Target, a NusG-like protein from Acidobacteriota: MYAATKPLPWFALRVRARSAKTTATLLGHKGYEWFLPLYKSKRRWSDRVKELELPLFPGYLFCRLDLDNRLPVLQTPGVVNIVGIGKTPIPLEDEEISAIQCIVKSGLSAQPWPFLQLGQQVRIDRGPLSGLEGIVVHLKSQHRLVVSIKLLERSVAVEIEAGWVMALRP

Starting nanobody, numbered sequentially along the chain: QVKLEESGGGLVQAGGSLRLSCAASGRTFSINLMGWFRQTPGKERELVAAISSSGGTAHYADSVKGRFTISRDNAKSTVYLQMNSLKPEDTAVYYCAAVRLDFGSQYWGPGTQVTVSS

The predicted pose of the binder on its target:
């Protein structure tokens, strides 16, 4: 009997402003698995609506890496550091990253949210986010699921339908 | 700007317990992460445990999982390390560290000696 091979842990990279997409491309050329969660924001200007693609976690880019071989990541233009304490990077929870990936892949309306730790905890039972857990919030007759990356103390809210959550209360 | 002071170190027999405290003073706002490192002579400091300011994420070195518990009292700006089932290999100087992620600032205490006798 042998243990299954685990994927490398996820880490948060602090990146320079406006460099995240370029940095992610460079990491990809080096063979790293990266994740840059973006959302579309519509901004009204005097004569039109402009759609922007903005980071869900400004200043951060996520990357699976082997800590014993961290130097090529640190040498990549745009990378400031690997989030951690002292010289020790601290890995993120895989389930937190998977939740954000699911939200981005769903195409649902999502946005950065103030860090939220307390509230009604739910699991999504139906729809494109089925299996995700988070805190449900109610805003102007809409329901939102809030998920977080606790190490960064940052959250994301995604619009959901009430029928997707069997535990939601009126 | 931020001053860290450890306390609670000392001499203890194997199998015993100690509780380390690290009090932060000064400009303590926006500290995102605090933790404990330890160092033996001739080796680099190693992370023992870290905890987010919210207390929602705690991370431990494999060598201390199940024996050590990190906790935090944000009202007192203090982090604690409860060390149980101590072993001679836990003997080290233990350092407290704090991080402001958004500013890239890191702060260290002067360290406290923990000695575990056989």
């Amino acid at each position: 009997m042998y243990a299954a091979t685990k994927p490398l842990p996820w880490f948060a990279l602090r990146v320079r402003a406006r460099s995240a997409k370029t940095t992610a491309t460079l990491l990809g050329h080096k063979g790293y698995e990266w994740f840059l969660p973006l959302y579309k924001s519509k901004r009204r200007w005097s004569d039109r609506v402009k759609e922007l693609e903005l980071p869900l976690f400004p200043g951060y880019l996520f990357c699976r890496l082997d800590l014993d071989n961290r130097l090529p990541v640190l040498q990549t233009p745009g990378v400031v550091n690997i989030v951690g304490i002292g010289k020790t990077p601290i890995p993120l929870e895989d389930e937190e990253i998977s939740a954000i990936q699911c939200i981005v892949k769903s195409g649902l309306s999502a946005q950065p949210w103030p860090f939220l730790q307390l509230g009604q905890q739910v699991r999504i039972d139906r729809g494109p986010l089925s299996g995700l857990e988070g805190i449900v919030v109610h805003l102007k007759s809409q329901h939102r699921l809030v998920v977080s990356i606790k190490l960064l103390e940052r959250s994301v809210a995604v619009e959901i339908e009430a029928g997707w959550v069997m535990a939601l209360r009126p | 700007q931020v001053k860290l002071e450890e306390s609670g170190g000392g001499l203890v027999q194997a199998g015993g317990s100690l509780r380390l405290s690290c009090a932060a003073s000064g400009r303590t706002f926006s500290i995102n992460l605090m933790g404990w490192f330890r160092q033996t002579p001739g080796k680099e400091r190693e992370l023992v445990a870290a905890i987010s300011s919210s207390g929602g994420t705690a991370h431990y070195a494999d060598s201390v999982k199940g024996r050590f518990t990190i906790s935090r009292d944000n009202a007192k700006s203090t982090v604690y390390l409860q060390m149980n089932s101590l072993k001679p290999e836990d003997t080290a100087v233990y350092y407290c560290a704090a991080v402001r992620l958004d500013f890239g600032s890191q702060y260290w205490g002067p360290g406290t000696q923990v000695t575990v006798s056989s």

All structures and binding outcomes described here are computed, and none has been measured.

## Candidate 1: Leu33 and Leu101

Mutating the nanobody's Leu33 to Ala in CDR1 and Leu101 to Ile in CDR3 is predicted to weaken binding greatly. In the starting sequence, Leu33 rests against the target's Gly84, Ile85 and Leu151, and Leu101 against its Val83. The candidate cannot be placed reliably on the target, so its contacts are unknown. Alanine probably leaves a gap in a hydrophobic patch, though the branching of isoleucine near the backbone could also disturb CDR3.

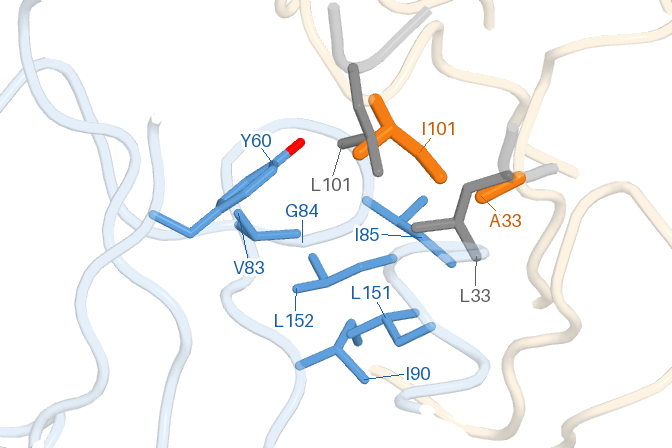
Leu33 to Ala and Leu101 to Ile near the target's Val83, Gly84, Ile85 and Leu151, with old side chains in gray, new ones in orange and target residues in blue. Here and below, any dashes link polar atoms that lie close in one sampled model; the description keeps to bonds found in a majority of the models.

## Candidate 2: Ser52 and Gly56

With Ser52 to Asp and Gly56 to Leu, both in CDR2, computed binding falls sharply. Neither original residue has a consistent target contact, and no dependable bound structure emerges. One possibility is that the loop cannot accommodate the added charge or bulk.

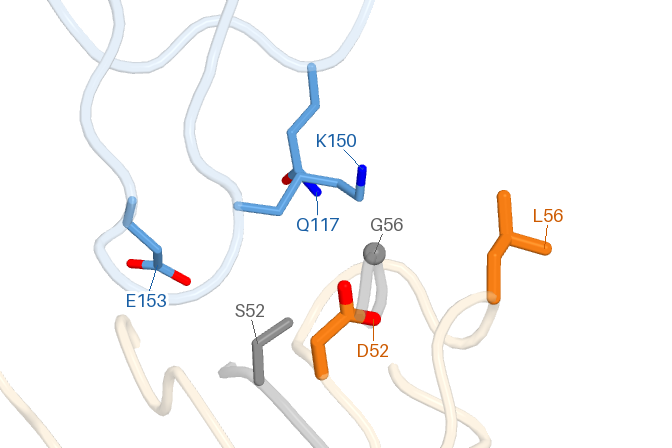
Ser52 to Asp and Gly56 to Leu, shown with the target's Gln117, Lys150 and Glu153.

## Candidate 3: Ser53 and Thr57

Predicted binding is improved by Ser53 to Pro and Thr57 to Ser in CDR2. Proline gives up serine's hydrogen bond to the target's Glu153 and lies against that residue instead, while the nanobody's Ser54 picks up a hydrogen bond to it. Ser57 settles against the target's Lys150, which threonine only grazed. The nanobody's Ala97 loses contact with the target's Ile85.

Proline restricts the backbone and may hold the loop in a useful shape, but either mutation could account for the gain. This candidate becomes the parent sequence, on which the next mutations are made.

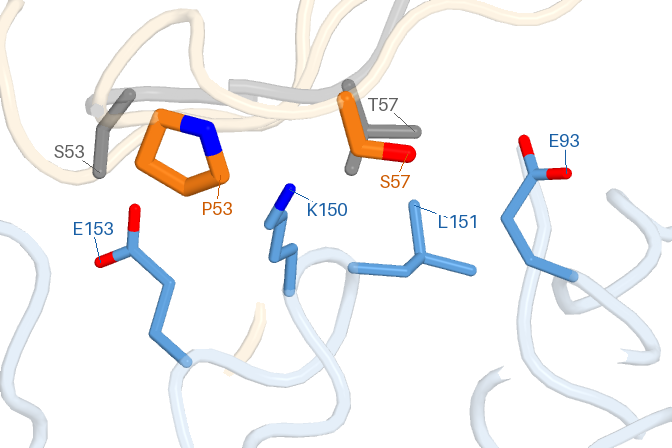
Ser53 to Pro and Thr57 to Ser, shown with the target's Glu93, Lys150, Leu151 and Glu153.

## Candidate 4: Ser52 and Gly56

The candidate carrying Ser52 to Glu and Gly56 to Gln is expected to be a much weaker binder than the parent sequence. Ser52 sits at the fringe of the target's Lys150, Leu151 and Glu153, and Gly56 just reaches Lys150. After mutation, the binding arrangement is uncertain. Both candidates with an acid at 52 also enlarge 56, so repulsion from Glu153 and crowding are each plausible.

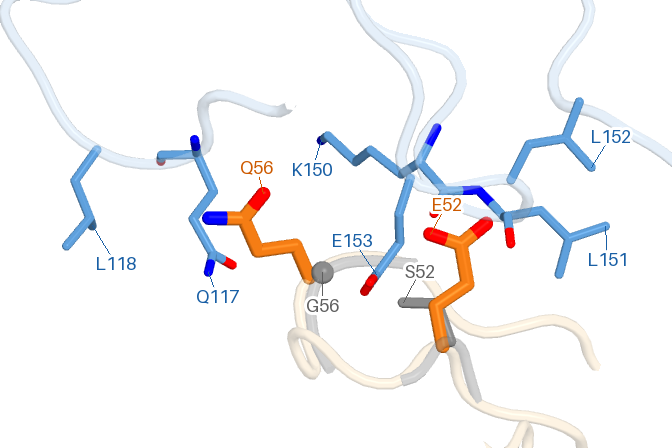
Ser52 to Glu and Gly56 to Gln, laid onto the parent's pose near the target's Lys150, Leu151 and Glu153.

## Candidate 5: Gly56 and Gln106

Combining Gly56 to Ser with Gln106 to Asp in CDR3 is predicted to strengthen binding. Ser56 makes fuller contact with the target's Lys150, and the nanobody's Leu33 regains its starting contact with the target's Gly84. The shorter Asp106 loses glutamine's hydrogen bond to the backbone of the target's Gly86. A small polar side chain at 56 may fill space without crowding, although its effect is not isolated. Both mutations enter the parent sequence.

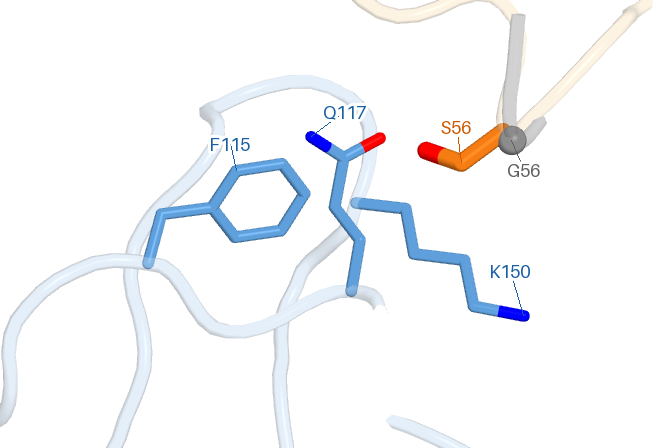
Gly56 to Ser, shown with the target's Phe115, Gln117 and Lys150.

## Candidate 6: Phe103 and Asp106

After Phe103 to Leu and Asp106 to Glu in CDR3, predicted binding is essentially unchanged. Either residue at 103 only brushes the target's Arg14. Glutamate is long enough to restore the hydrogen bond to the backbone of the target's Gly86, yet no net benefit appears, which suggests that this bond matters little. The parent sequence is kept.

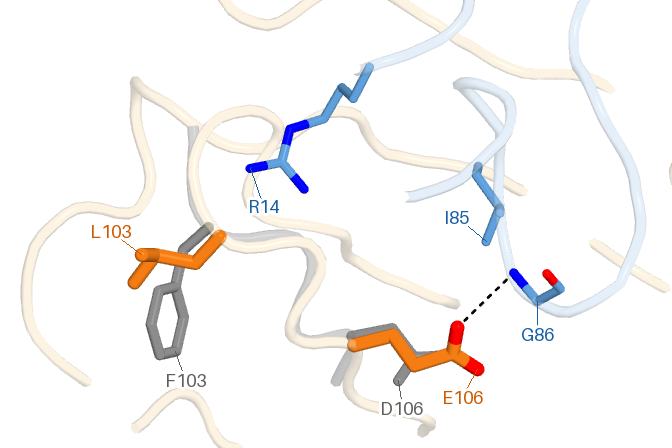
Phe103 to Leu and Asp106 to Glu, shown with the target's Arg14, Ile85 and Gly86.

## Candidate 7: Ser56 and Asp106

When Ser56 to Asp accompanies Asp106 to Glu, computed binding goes down. Glu106 again bonds to the backbone of the target's Gly86. Asp56 stays against the target's Lys150 without forming a salt bridge, and the nanobody's Ser54 loses a hydrogen bond to the target's Gln117. Since Glu106 appeared harmless in the previous candidate, Asp56 is the likelier cause. An opposite charge nearby does not guarantee a useful pairing.

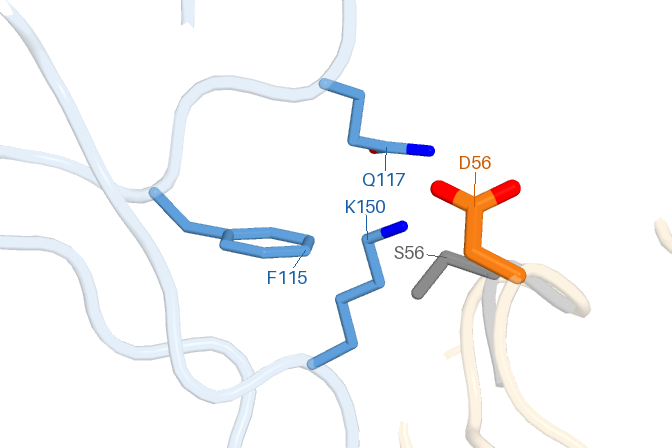
Ser56 to Asp, shown with the target's Phe115, Gln117 and Lys150.

## Candidate 8: Ser57 and Ser105

With Ser57 to Tyr in CDR2 and Ser105 to Glu in CDR3, the nanobody is predicted to bind more tightly. Serine at 57 lay against only the target's Lys150. Tyrosine also reaches Glu93 and Leu151, and donates a hydrogen bond to the backbone of Pro91. Its ring can cover the nonpolar parts of these side chains while its hydroxyl meets a polar partner.

Position 105 has no lasting target contact before or after, so tyrosine probably supplies the gain. The parent sequence takes on both mutations.

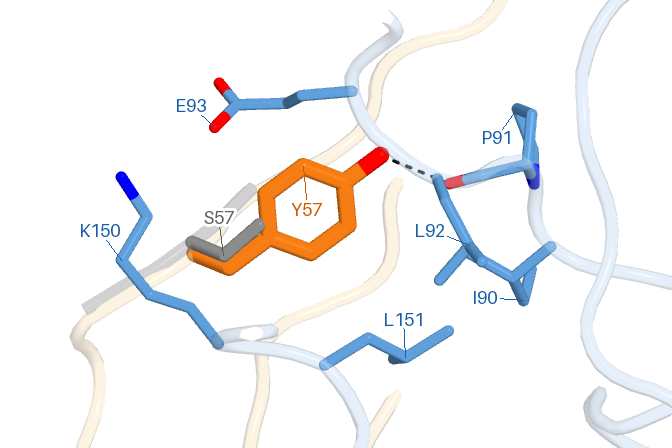
Ser57 to Tyr, shown with the target's Pro91, Glu93, Lys150 and Leu151.

## Candidate 9: Ser54 and Gly55

Predicted binding is reduced by Ser54 to Lys and Gly55 to Arg in CDR2. Serine's hydroxyl bonded to the target's Gln117 and Glu153. Lysine instead leans on Phe115 and Glu153, leaving the hydrogen bonding to its backbone. Arg55 skims the target's Gln117 and Glu153, where glycine had no regular contact, and neither new charge forms a salt bridge. The nanobody's Ser56 gains contacts with the target's Phe115, Gln117 and Lys150, but these apparently do not make up for losing the hydroxyl or the flexible glycine.

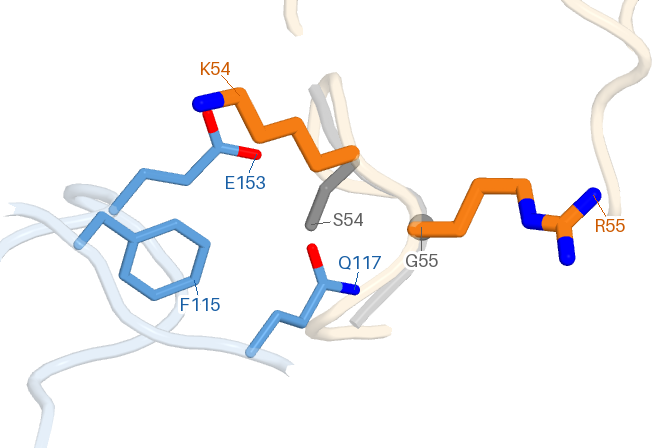
Ser54 to Lys and Gly55 to Arg, shown with the target's Phe115, Gln117 and Glu153.

## Candidate 10: Pro53 and Tyr57

Pro53 to Ala together with Tyr57 to Ser gives what is expected to be a weaker binder. Alanine scarcely reaches the target's Glu153, and Ser57 retains Lys150 but loses Pro91, Glu93 and Leu151. The nanobody's Leu101 also moves from the target's Leu152 to Val83. The result fits a useful role for both rings, without separating them.

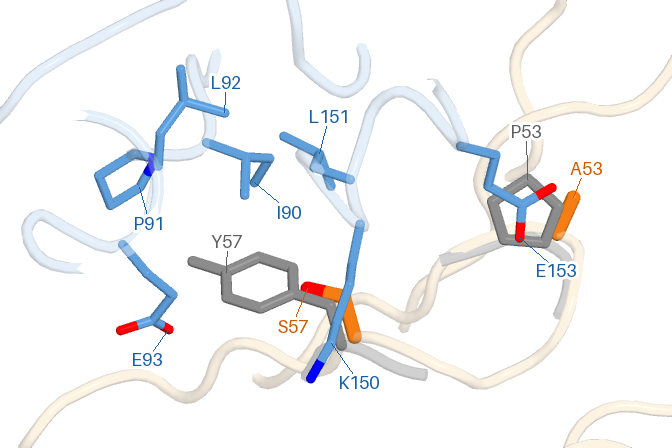
Pro53 to Ala and Tyr57 to Ser, shown with the target's Pro91, Glu93, Lys150, Leu151 and Glu153.

## Candidate 11: Tyr57 and Asp106

Computed binding drops steeply with Tyr57 to Phe and Asp106 to Tyr. The nanobody shifts on the target. Phe57, with no hydroxyl to bond to the target's Pro91, rests on Ile90 and Pro91 and leaves Glu93, Lys150 and Leu151. Tyr106 makes only a glancing contact with the target's Ile85. The nanobody's Leu33, Phe37 and Leu47 lose the target's Gly84, Thr88 and Ile90, respectively, while new contacts form with its Lys150 and Ile85. The hydroxyl may anchor the original pose, though bulk at 106 could also dislodge it.

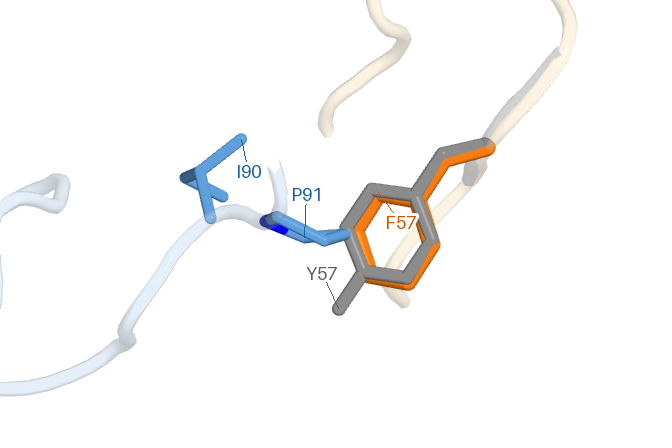
Tyr57 to Phe near the target's Ile90 and Pro91, with the old binder laid onto the new pose.

## Candidate 12: Gly35 and Tyr57

Pairing Gly35 to Leu in CDR1 with Tyr57 to Phe is predicted to weaken binding severely. The prediction does not settle on a trustworthy complex. In the parent sequence, Gly35 lies just within reach of the target's Ile85, so leucine may not fit. The missing hydroxyl at 57 is again a suspect, and again it is not the only change.

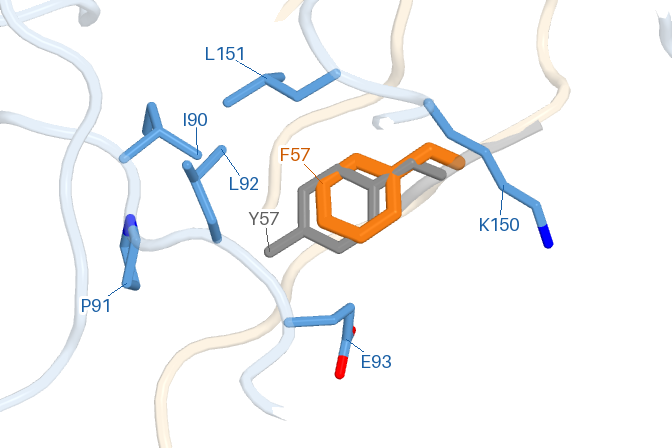
Tyr57 to Phe, shown with the target's Pro91, Glu93, Lys150 and Leu151.

## Candidate 13: Ala50 and Gly55

A nanobody with Ala50 to Ile and Gly55 to Tyr in CDR2 is predicted to bind far more weakly. Ile50 keeps alanine's contact with the target's Ile90 and adds Ile85, while Tyr55, like glycine, finds no stable partner. The nanobody's Tyr57 gains the target's Ile90, and Leu33 loses Gly84. These contacts do not explain so large a loss. Crowding at 50 or loop strain at 55 may be involved.

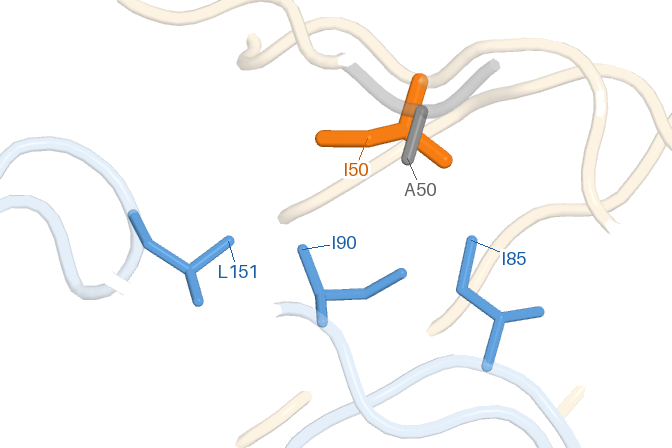
Ala50 to Ile, shown with the target's Ile85, Ile90 and Leu151.

## Candidate 14: Asp102 and Gly104

Predicted binding is greatly reduced after Asp102 to Tyr and Gly104 to Ile in CDR3. The backbone of Asp102 bonded to the target's Arg14. Tyrosine instead lies against Arg14 and Arg154 and forms a hydrogen bond to the latter. Position 104 remains at the edge of the target's Asn81. The arginines, which formed salt bridges with Asp102 in the starting design, may favor a negative charge here, or the loop may need its glycine.

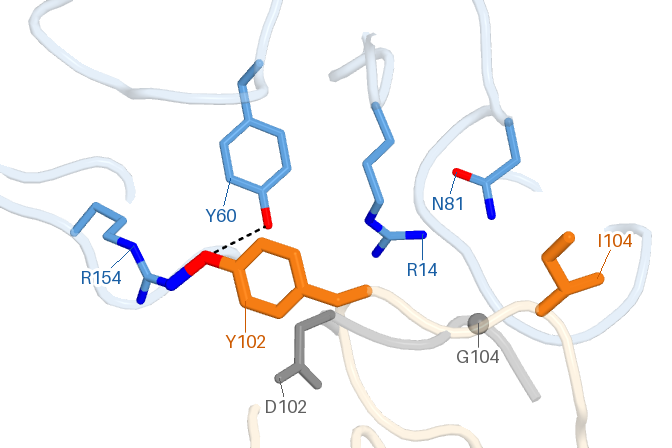
Asp102 to Tyr and Gly104 to Ile, shown with the target's Arg14, Asn81 and Arg154.

## Candidate 15: Ser54 and Tyr57

With Ser54 to Arg and Tyr57 to Asp, computed binding goes down a long way. Arg54 forms a salt bridge with the target's Glu153 and touches Phe115, but loses serine's bond to Gln117. Asp57 keeps the target's Lys150 and Leu151, loses the Pro91 bond and puts a negative charge beside Glu93. Nearby, the nanobody's Ser52 gains contacts, Ser56 loses one, and those of Leu33 and Leu47 change. Repulsion and the loss of tyrosine plausibly outweigh the salt bridge.

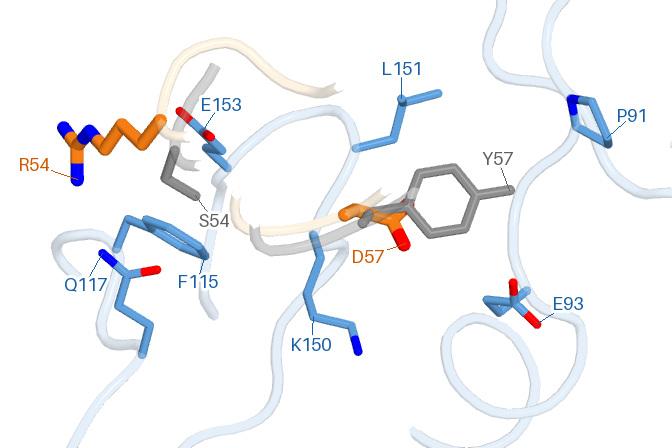
Ser54 to Arg and Tyr57 to Asp, shown with the target's Pro91, Glu93, Gln117, Lys150 and Glu153.

## The resulting design

Candidate 8 is the best overall, with a confidently modelled interface and much stronger predicted binding than the starting nanobody. It carries Ser53 to Pro, Gly56 to Ser, Thr57 to Tyr, Ser105 to Glu and Gln106 to Asp.

Final sequence: QVKLEESGGGLVQAGGSLRLSCAASGRTFSINLMGWFRQTPGKERELVAAISPSGSYAHYADSVKGRFTISRDNAKSTVYLQMNSLKPEDTAVYYCAAVRLDFGEDYWGPGTQVTVSS

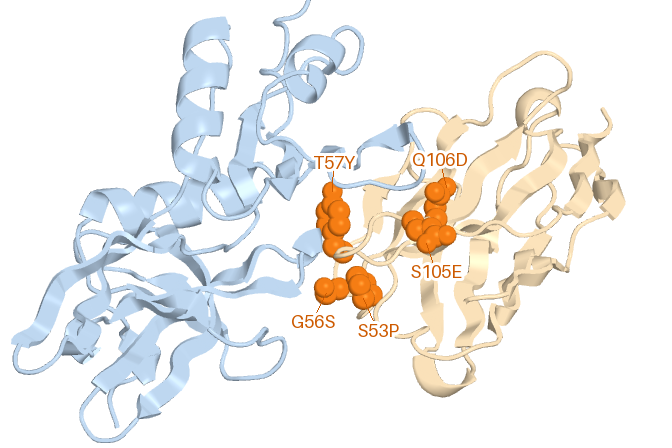
The final complex, with the target in pale blue, the nanobody in pale orange and side chains that differ from the start as orange spheres.

The predictions favor a hydrophobic center, in which the nanobody's Leu33, Phe37, Leu47, Ala50, His59, Val99 and Leu101 cover the target's Gly84, Ile85, Thr88, Ile90, Pro91, Leu151 and Leu152. In CDR2 they favor tyrosine at 57, with its ring against the target's Glu93, Lys150 and Leu151 and its hydroxyl on the Pro91 backbone. They also favor proline at 53 against the target's Glu153, serine at 54 bonding to Gln117 and Glu153, and serine at 56 beside Lys150. In CDR3, Asp102 is best kept by the target's Arg14, while 103 and 106 appear to tolerate modest changes.

Because the mutations come in pairs, the cautions are inferences. The predictions argue against shrinking Leu33, enlarging Ala50 or the glycines at 35, 55 and 104, placing acids at 52, 56 or 57, putting long basic side chains at 54, and removing the hydroxyl of Tyr57.